# Nanobody mutations against a bacterial polymerase nucleotidyl transferase domain-containing protein

Target sequence: MDRTLALDILRKSQPALRQRGVRRAALFGSVARGNHRPDSDIDIMIEIDPDAHVTVFDYADLKDYIAGLFDRPVDVVNRAQLKPQVAPTAVADAIYAF

Starting nanobody (numbered sequentially along the chain): QVQLVESGGGSVQAGGSLRLSCAASGQTRNIHRMGWFRQAPGKEREGVAALIPDIGVAYYADSVKGRFTVSLDNAKNTVYLQMNSLKPEDTALYYCAADLGYRYRYLDPEGYRYWGQGTQVTVSA

Predicted structure:
């Protein structure tokens, strides 16, 4: 799956993701850099609206929903919970769909 | 409970076109994905195309990309499969399927709970 298609899927899902408390969503990792294999996992970074009151169960359902938008394994990370040693690389790679 | 009824199958010569329909009824508001599958005699059922109704994104088997298009009419709860440039290899019993779950293998028949009865498509050389 190429970067353009992955971003299009995220952009088309903006209303559904905002309803689930997502303020912003980005593609990152090898697909965002354009150096991925055809079967590479898709790395997605989300920013949750601080006012959305997303519970642990809501977050689990949100991750399942996002993973279900794509035809391959997806790794969903919450930007606010990235560890300091990982965050600079992930943010530098990020291409925001919204 | 979700019920699926396919229609539009028939016989056509190679190079021809057919449009299959799949009408969904029952508790359709929770459908996350719908798909078209086919089974030729002596072969396993295989995924052809799938659609996520919520966002209108479609996935296709490599063997049908560029020839087949899946679409949705939300008002009628009906999914269509437009099949163009048909080949004898497309001859099969075509099934509509639906599921309520979020699974990334959209063309895997094991991921679908609800199935139609099937409609025959025959493509002659």
């Amino acid at each position: 799956m190429d970067r353009t298609l992955a971003l299009d899927i995220l952009r088309k899902s903006q209303p559904a993701l905002r309803q689930r408390g997502v303020r912003r969503a980005a593609l990152f990792g090898s697909v965002a850099r354009g150096n991925h294999r055809p079967d590479s996992d898709i790395d997605i970074m989300i920013e949750i609206d601080p006012d959305a009151h997303v519970t642990v169960f809501d977050y689990a359902d949100l991750k399942d929903y996002i993973a279900g938008l794509f035809d391959r394994p997806v790794d969903v990370v919450n930007r606010a919970q990235l560890k300091p040693q990982v965050a600079p690389t992930a943010v530098a790679d990020a291409i925001y769909a919204f | 409970q979700v019920q699926l009824v396919e229609s539009g199958g028939g016989s056509v010569q190679a190079g021809g076109s057919l449009r299959l329909s799949c009408a969904a009824s029952g508790q359709t508001r929770n459908i996350h994905r719908m798909g078209w599958f086919r089974q030729a005699p002596g072969k396993e059922r295989e995924g052809v195309a799938a659609l996520i109704p919520d966002i209108g994104v479609a996935y296709y088997a490599d063997s049908v990309k560029g020839r087949f298009t899946v679409s949705l009419d939300n008002a009628k709860n009906t999914v269509y499969l437009q099949m163009n440039s048909l080949k004898p290899e497309d001859t099969a019993l075509y099934y509509c399927a639906a599921d309520l779950g979020y699974r990334y293998r959209y063309l895997d028949p094991e991921g679908y709970r609800y199935w139609g009865q099937g409609t025959q498509v025959t493509v002659s050389a």

All structures here are modelled, so every effect on binding is a prediction, not a measurement.

## 1. I55->V

With I55->V in CDR2, predicted affinity is lower than for the starting design. Valine keeps the branched hydrophobic character but is one carbon shorter. Neither design is placed on the target with confidence, so no contact can explain the difference. The starting design remains the parent.

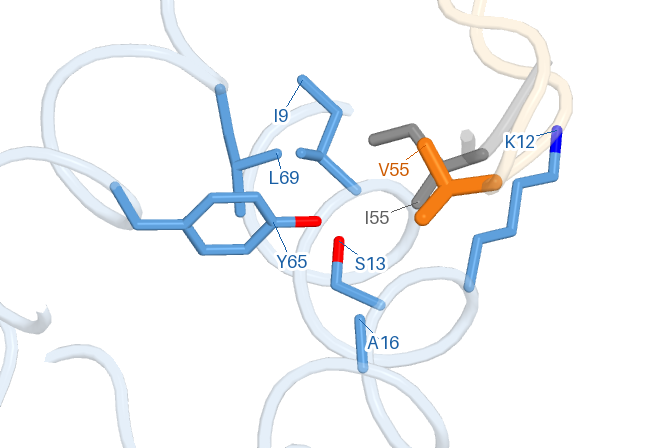
I55->V with target residues I9, K12, S13, A16, Y65 and L69, showing the old side chain in gray, the new one in orange and the target in blue. The close-ups each come from a single predicted structure, whose polar contacts are dashed; the description keeps to bonds found in a majority of the models.

## 2. H32->Q

The CDR1 mutation H32->Q makes the nanobody less likely to bind, by the model. Glutamine replaces a flat aromatic ring with a flexible amide. The binding geometry is still uncertain, which leaves the cause open, and H32 stays.

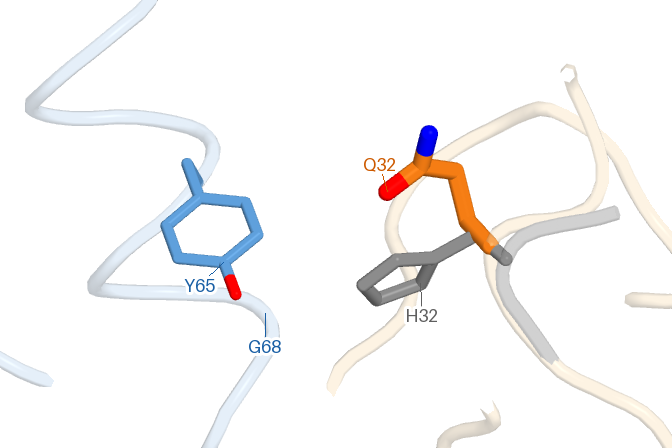
H32->Q beside target residues Y65 and G68.

## 3. V57->A

When CDR2 carries V57->A, the modelled interface deteriorates. Alanine offers less hydrophobic surface than valine, but without a reliable placement for either design, the decline cannot be traced to a target residue. The parent keeps V57.

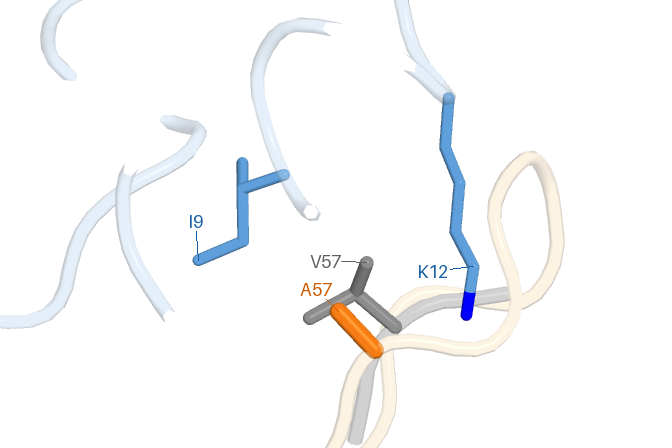
V57->A with I9 and K12 of the target.

## 4. Y59->T

Y59->T, also in CDR2, lowers predicted affinity. Threonine retains a hydroxyl but loses the ring and most of tyrosine's reach. Again there is no dependable model of the complex to interpret, and the mutation is dropped.

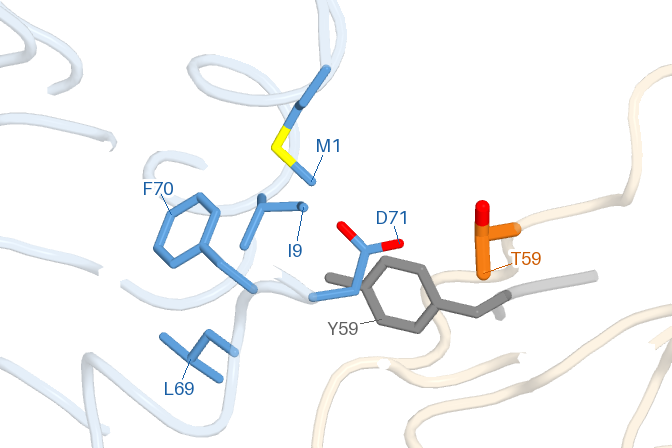
Y59->T near target residues M1, I9, L69, F70 and D71.

## 5. Y59->M

The Y59->M variant is less likely to bind than the parent, by the model. Methionine is long and hydrophobic, with neither ring nor hydroxyl. Its placement is as uncertain as the parent's, so contacts offer no explanation. The starting design is still the parent.

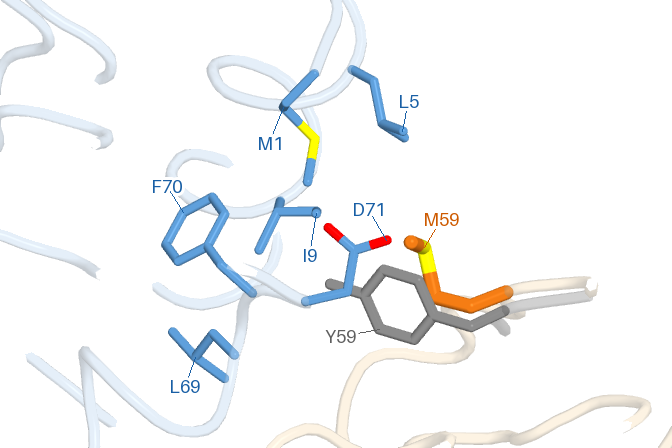
Y59->M with target residues M1, L5, I9, L69, F70 and D71.

## 6. D54->E

With D54->E in CDR2, the modelled interface improves. Unlike its parent, this variant settles into a well-defined position on the target. E54 lies against the target's A16, forms a salt bridge with R20 and hydrogen-bonds to Y65, all helical residues. The charge is unchanged, so the extra methylene probably lets the carboxylate reach partners that aspartate cannot. This variant becomes the parent.

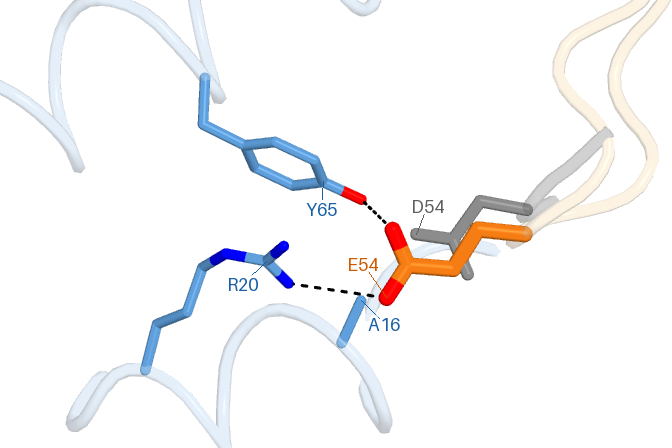
D54->E alongside the target's A16, R20 and Y65.

## 7. Y104->W

Y104->W in CDR3 leaves predicted affinity essentially unchanged. Y104 has no consistent contact with the target in the parent, whereas the larger tryptophan rests on the target's loop residues D71, R72 and P73. These added contacts bring no evident benefit, for reasons the structure does not reveal. Y104 is retained.

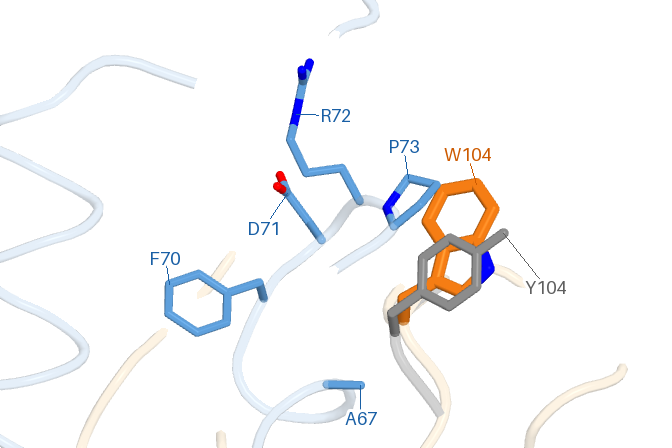
Y104->W with target residues A67, F70, D71, R72 and P73.

## 8. Y59->F

After Y59->F, the nanobody is much less likely to bind, by the model. In the parent, Y59 hydrogen-bonds to the backbone of the target's L69 and sits against F70 and D71, where a helix gives way to a loop. The variant can no longer be positioned reliably.

Only the hydroxyl is removed, which suggests that its hydrogen bond anchors the ring. The earlier threonine and methionine variants fit this reading, since neither holds a hydroxyl at that distance. Y59 stays.

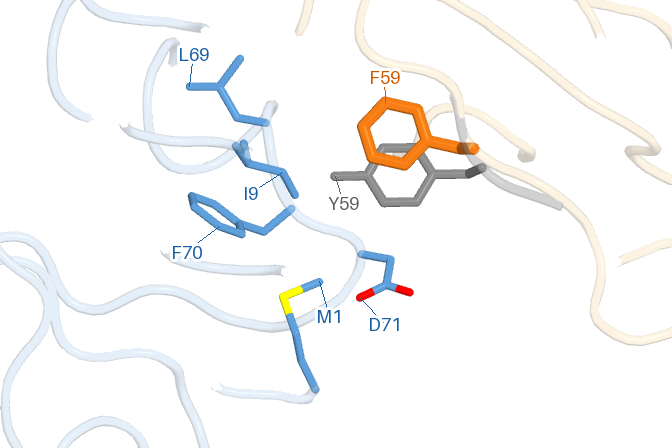
Y59->F near M1, I9, L69, F70 and D71 of the target.

## 9. H32->F

Predicted affinity rises with H32->F. Histidine at this CDR1 position touches only the target's Y65, while phenylalanine covers G68 and L69 as well. Glycine has no side chain, so it leaves a shallow spot on the helix that a larger, nonpolar ring plausibly fills well. F32 joins E54 in the new parent.

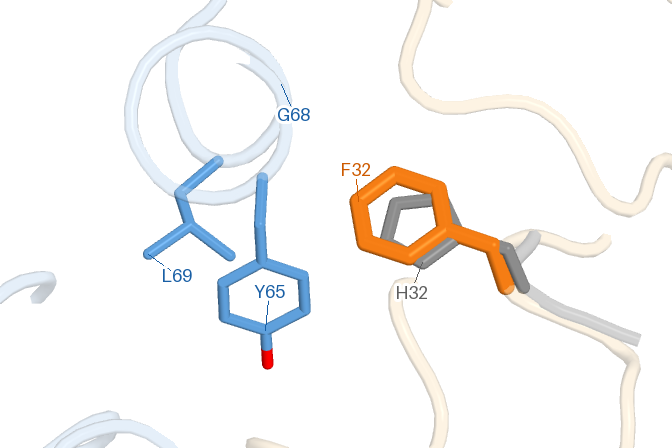
H32->F with target residues Y65, G68 and L69.

## 10. F32->V

F32->V causes the modelled interface to deteriorate sharply. The contacts with the target's Y65, G68 and L69 disappear, and valine makes no lasting ones of its own. CDR3 is affected too: the nanobody's Y102 loses the target's D64, and Y106 gains packing on G68 but loses it on D71.

Hydrophobicity alone seems insufficient. Together with the glutamine and histidine results, this points to a need for a broad, flat side chain, preferably nonpolar. The parent keeps F32.

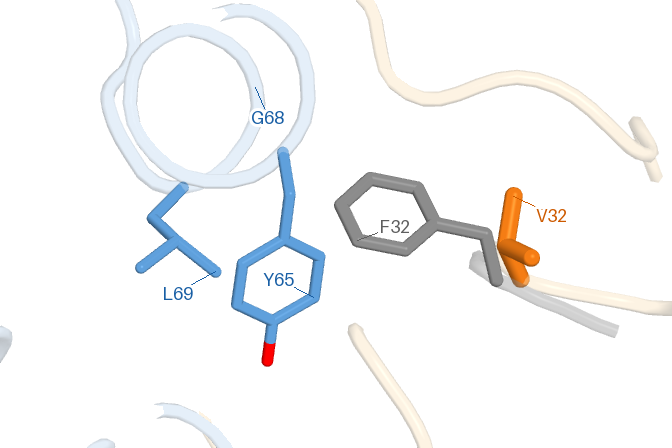
F32->V beside the target's Y65, G68 and L69.

## 11. R103->S

The CDR3 variant R103->S is more likely to bind, by the model. Arginine and serine both only graze the target's G68, so direct contacts do not account for the gain. Removing a long, charged side chain may ease the conformation of the loop, but that is conjecture. S103 is carried forward with F32 and E54.

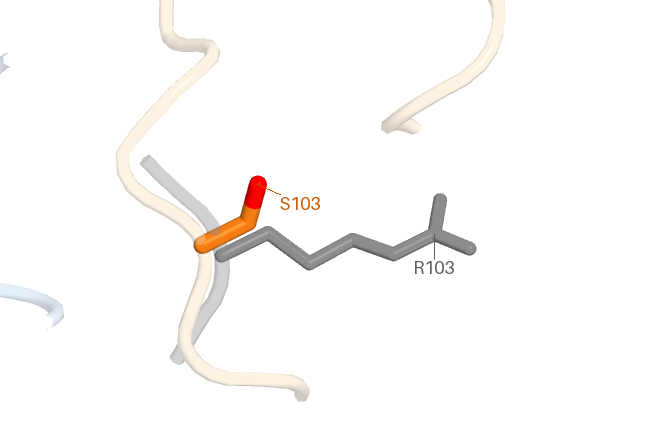
Close-up of R103->S, with no target residue near enough to be drawn.

## 12. V57->S

With V57->S, predicted affinity is far lower. Valine nestles against I9 and K12 on a target helix, and serine hardly reaches either. Isoleucine and the aliphatic stem of lysine form a nonpolar surface that probably needs more hydrophobic bulk than serine supplies. The same reasoning fits the earlier alanine variant. V57 is retained.

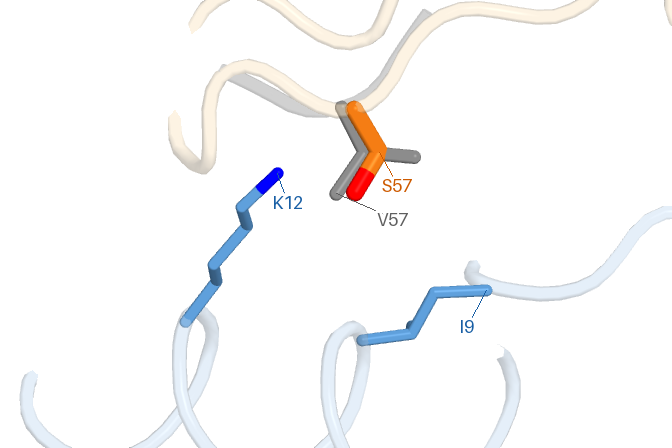
V57->S with target residues I9 and K12.

## 13. Y102->S

The modelled interface deteriorates with Y102->S in CDR3. Tyrosine lies across the target's D64 and Y65, and serine trades that packing for a hydrogen bond to the D64 backbone. Elsewhere, the nanobody's E54 gains packing on the target's Y65, while F32 loses touch with L69. The new interactions apparently do not make up for the surface the ring covered, and Y102 stays.

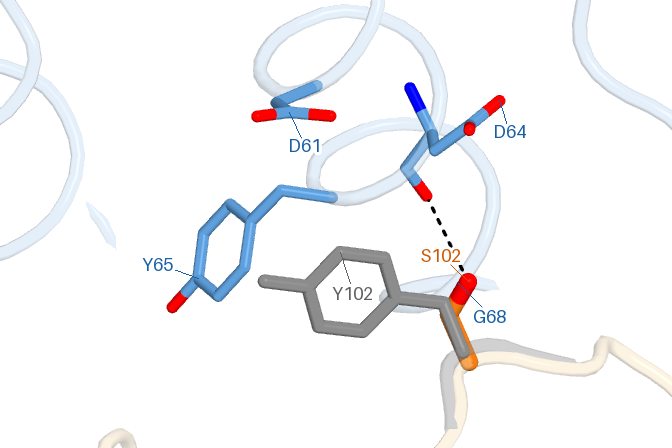
Y102->S near target residues D61, D64, Y65 and G68.

## 14. Y106->H

Y106->H in CDR3 gives much higher predicted affinity. Tyrosine hydrogen-bonds to the backbone of the target's G68 and rests on D71. Histidine keeps these interactions and adds a hydrogen bond to the backbone of F70. In CDR2, the nanobody's I55 also comes into contact with the target's L69.

A compact ring with polar nitrogens probably fits the exposed backbone at the helix end better, and may let the nanobody sit closer. The parent now carries F32, E54, S103 and H106.

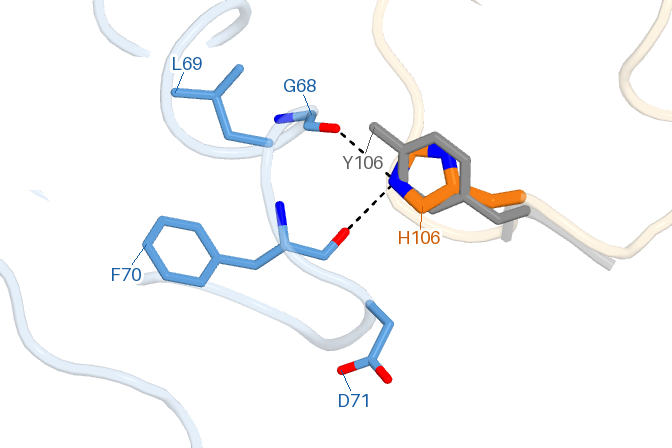
Y106->H with the target's G68, L69, F70 and D71.

## 15. I55->S

I55->S leaves the nanobody less likely to bind, by the model. Isoleucine spans K12 and S13 on one target helix and L69 on another, whereas serine reaches only S13. The nanobody's F32 also loses its contact with L69. Since valine also fell short here, the site seems to reward length as well as hydrophobicity. I55 is kept.

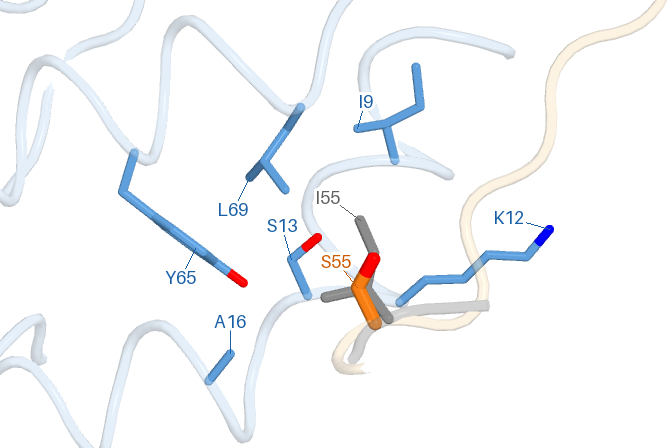
I55->S among target residues I9, K12, S13, A16, Y65 and L69.

## 16. I52->Q

Predicted affinity drops steeply with I52->Q in CDR2. Isoleucine sits against the target's L69. Glutamine keeps that contact and adds a hydrogen bond to the backbone of the target's G68, but the nanobody's H106 loses its packing on D71. A polar amide beside leucine may cost more to bury than the hydrogen bond repays, and it may disturb H106, which also bonds to G68. The parent keeps I52.

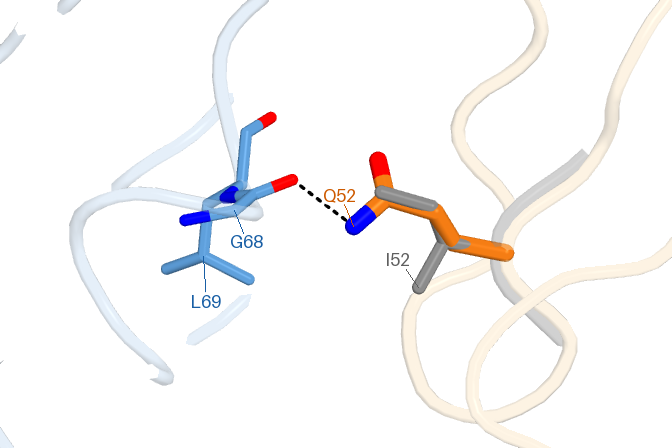
I52->Q beside target residues G68 and L69.

## 17. I52->Y

With I52->Y, the modelled interface deteriorates greatly. Where isoleucine fits against the target's L69, the tyrosine variant has no trustworthy binding geometry, so its contacts cannot be read. Along with the glutamine result, this suggests a tight, nonpolar site that tolerates little extra length or polarity. The mutation is dropped.

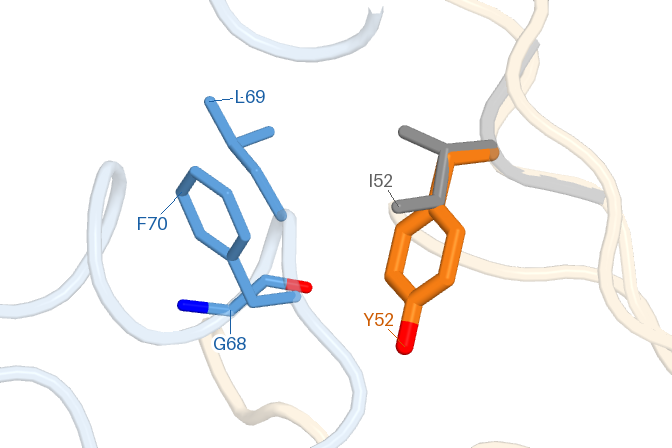
I52->Y laid onto the parent's pose, with target residues G68, L69 and F70.

## The best design

The best design is the variant from section 14, H32->F + D54->E + R103->S + Y106->H. Its predicted affinity is far higher than that of the starting design, and its interface is modelled with confidence. The unmutated Y104 now rests on the target's D71, R72 and P73.

Final sequence: QVQLVESGGGSVQAGGSLRLSCAASGQTRNIFRMGWFRQAPGKEREGVAALIPEIGVAYYADSVKGRFTVSLDNAKNTVYLQMNSLKPEDTALYYCAADLGYSYRHLDPEGYRYWGQGTQVTVSA

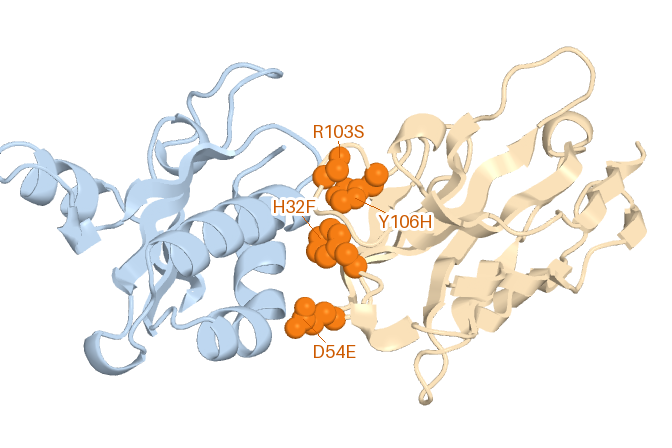
The whole final complex, with the target in pale blue, the nanobody in pale orange and the side chains that differ from the start as orange spheres.

## What this target wants from a binder

The predictions favor a nonpolar core around the target's L69 and the neighboring helix bearing I9, K12 and S13. On the nanobody, this means branched aliphatic side chains at I52, I55 and V57, and a flat hydrophobic ring at F32 over the target's Y65, G68 and L69. The ring of the nanobody's Y102 extends the cover to the target's D64.

Around that core, they favor precisely placed polar groups. Position 54 needs an acid long enough to reach the target's R20 and Y65. The hydroxyl of Y59 and the small polar ring of H106 engage the target backbone from G68 to F70. Serine is preferred to arginine at 103 for unclear reasons, and tryptophan offers no advantage over tyrosine at 104.

The models argue against shrinking the side chains at 32, 55, 57 or 102, removing the Y59 hydroxyl, or putting a polar or bulky residue at 52. A new hydrogen bond appears to be a poor trade when it costs existing packing.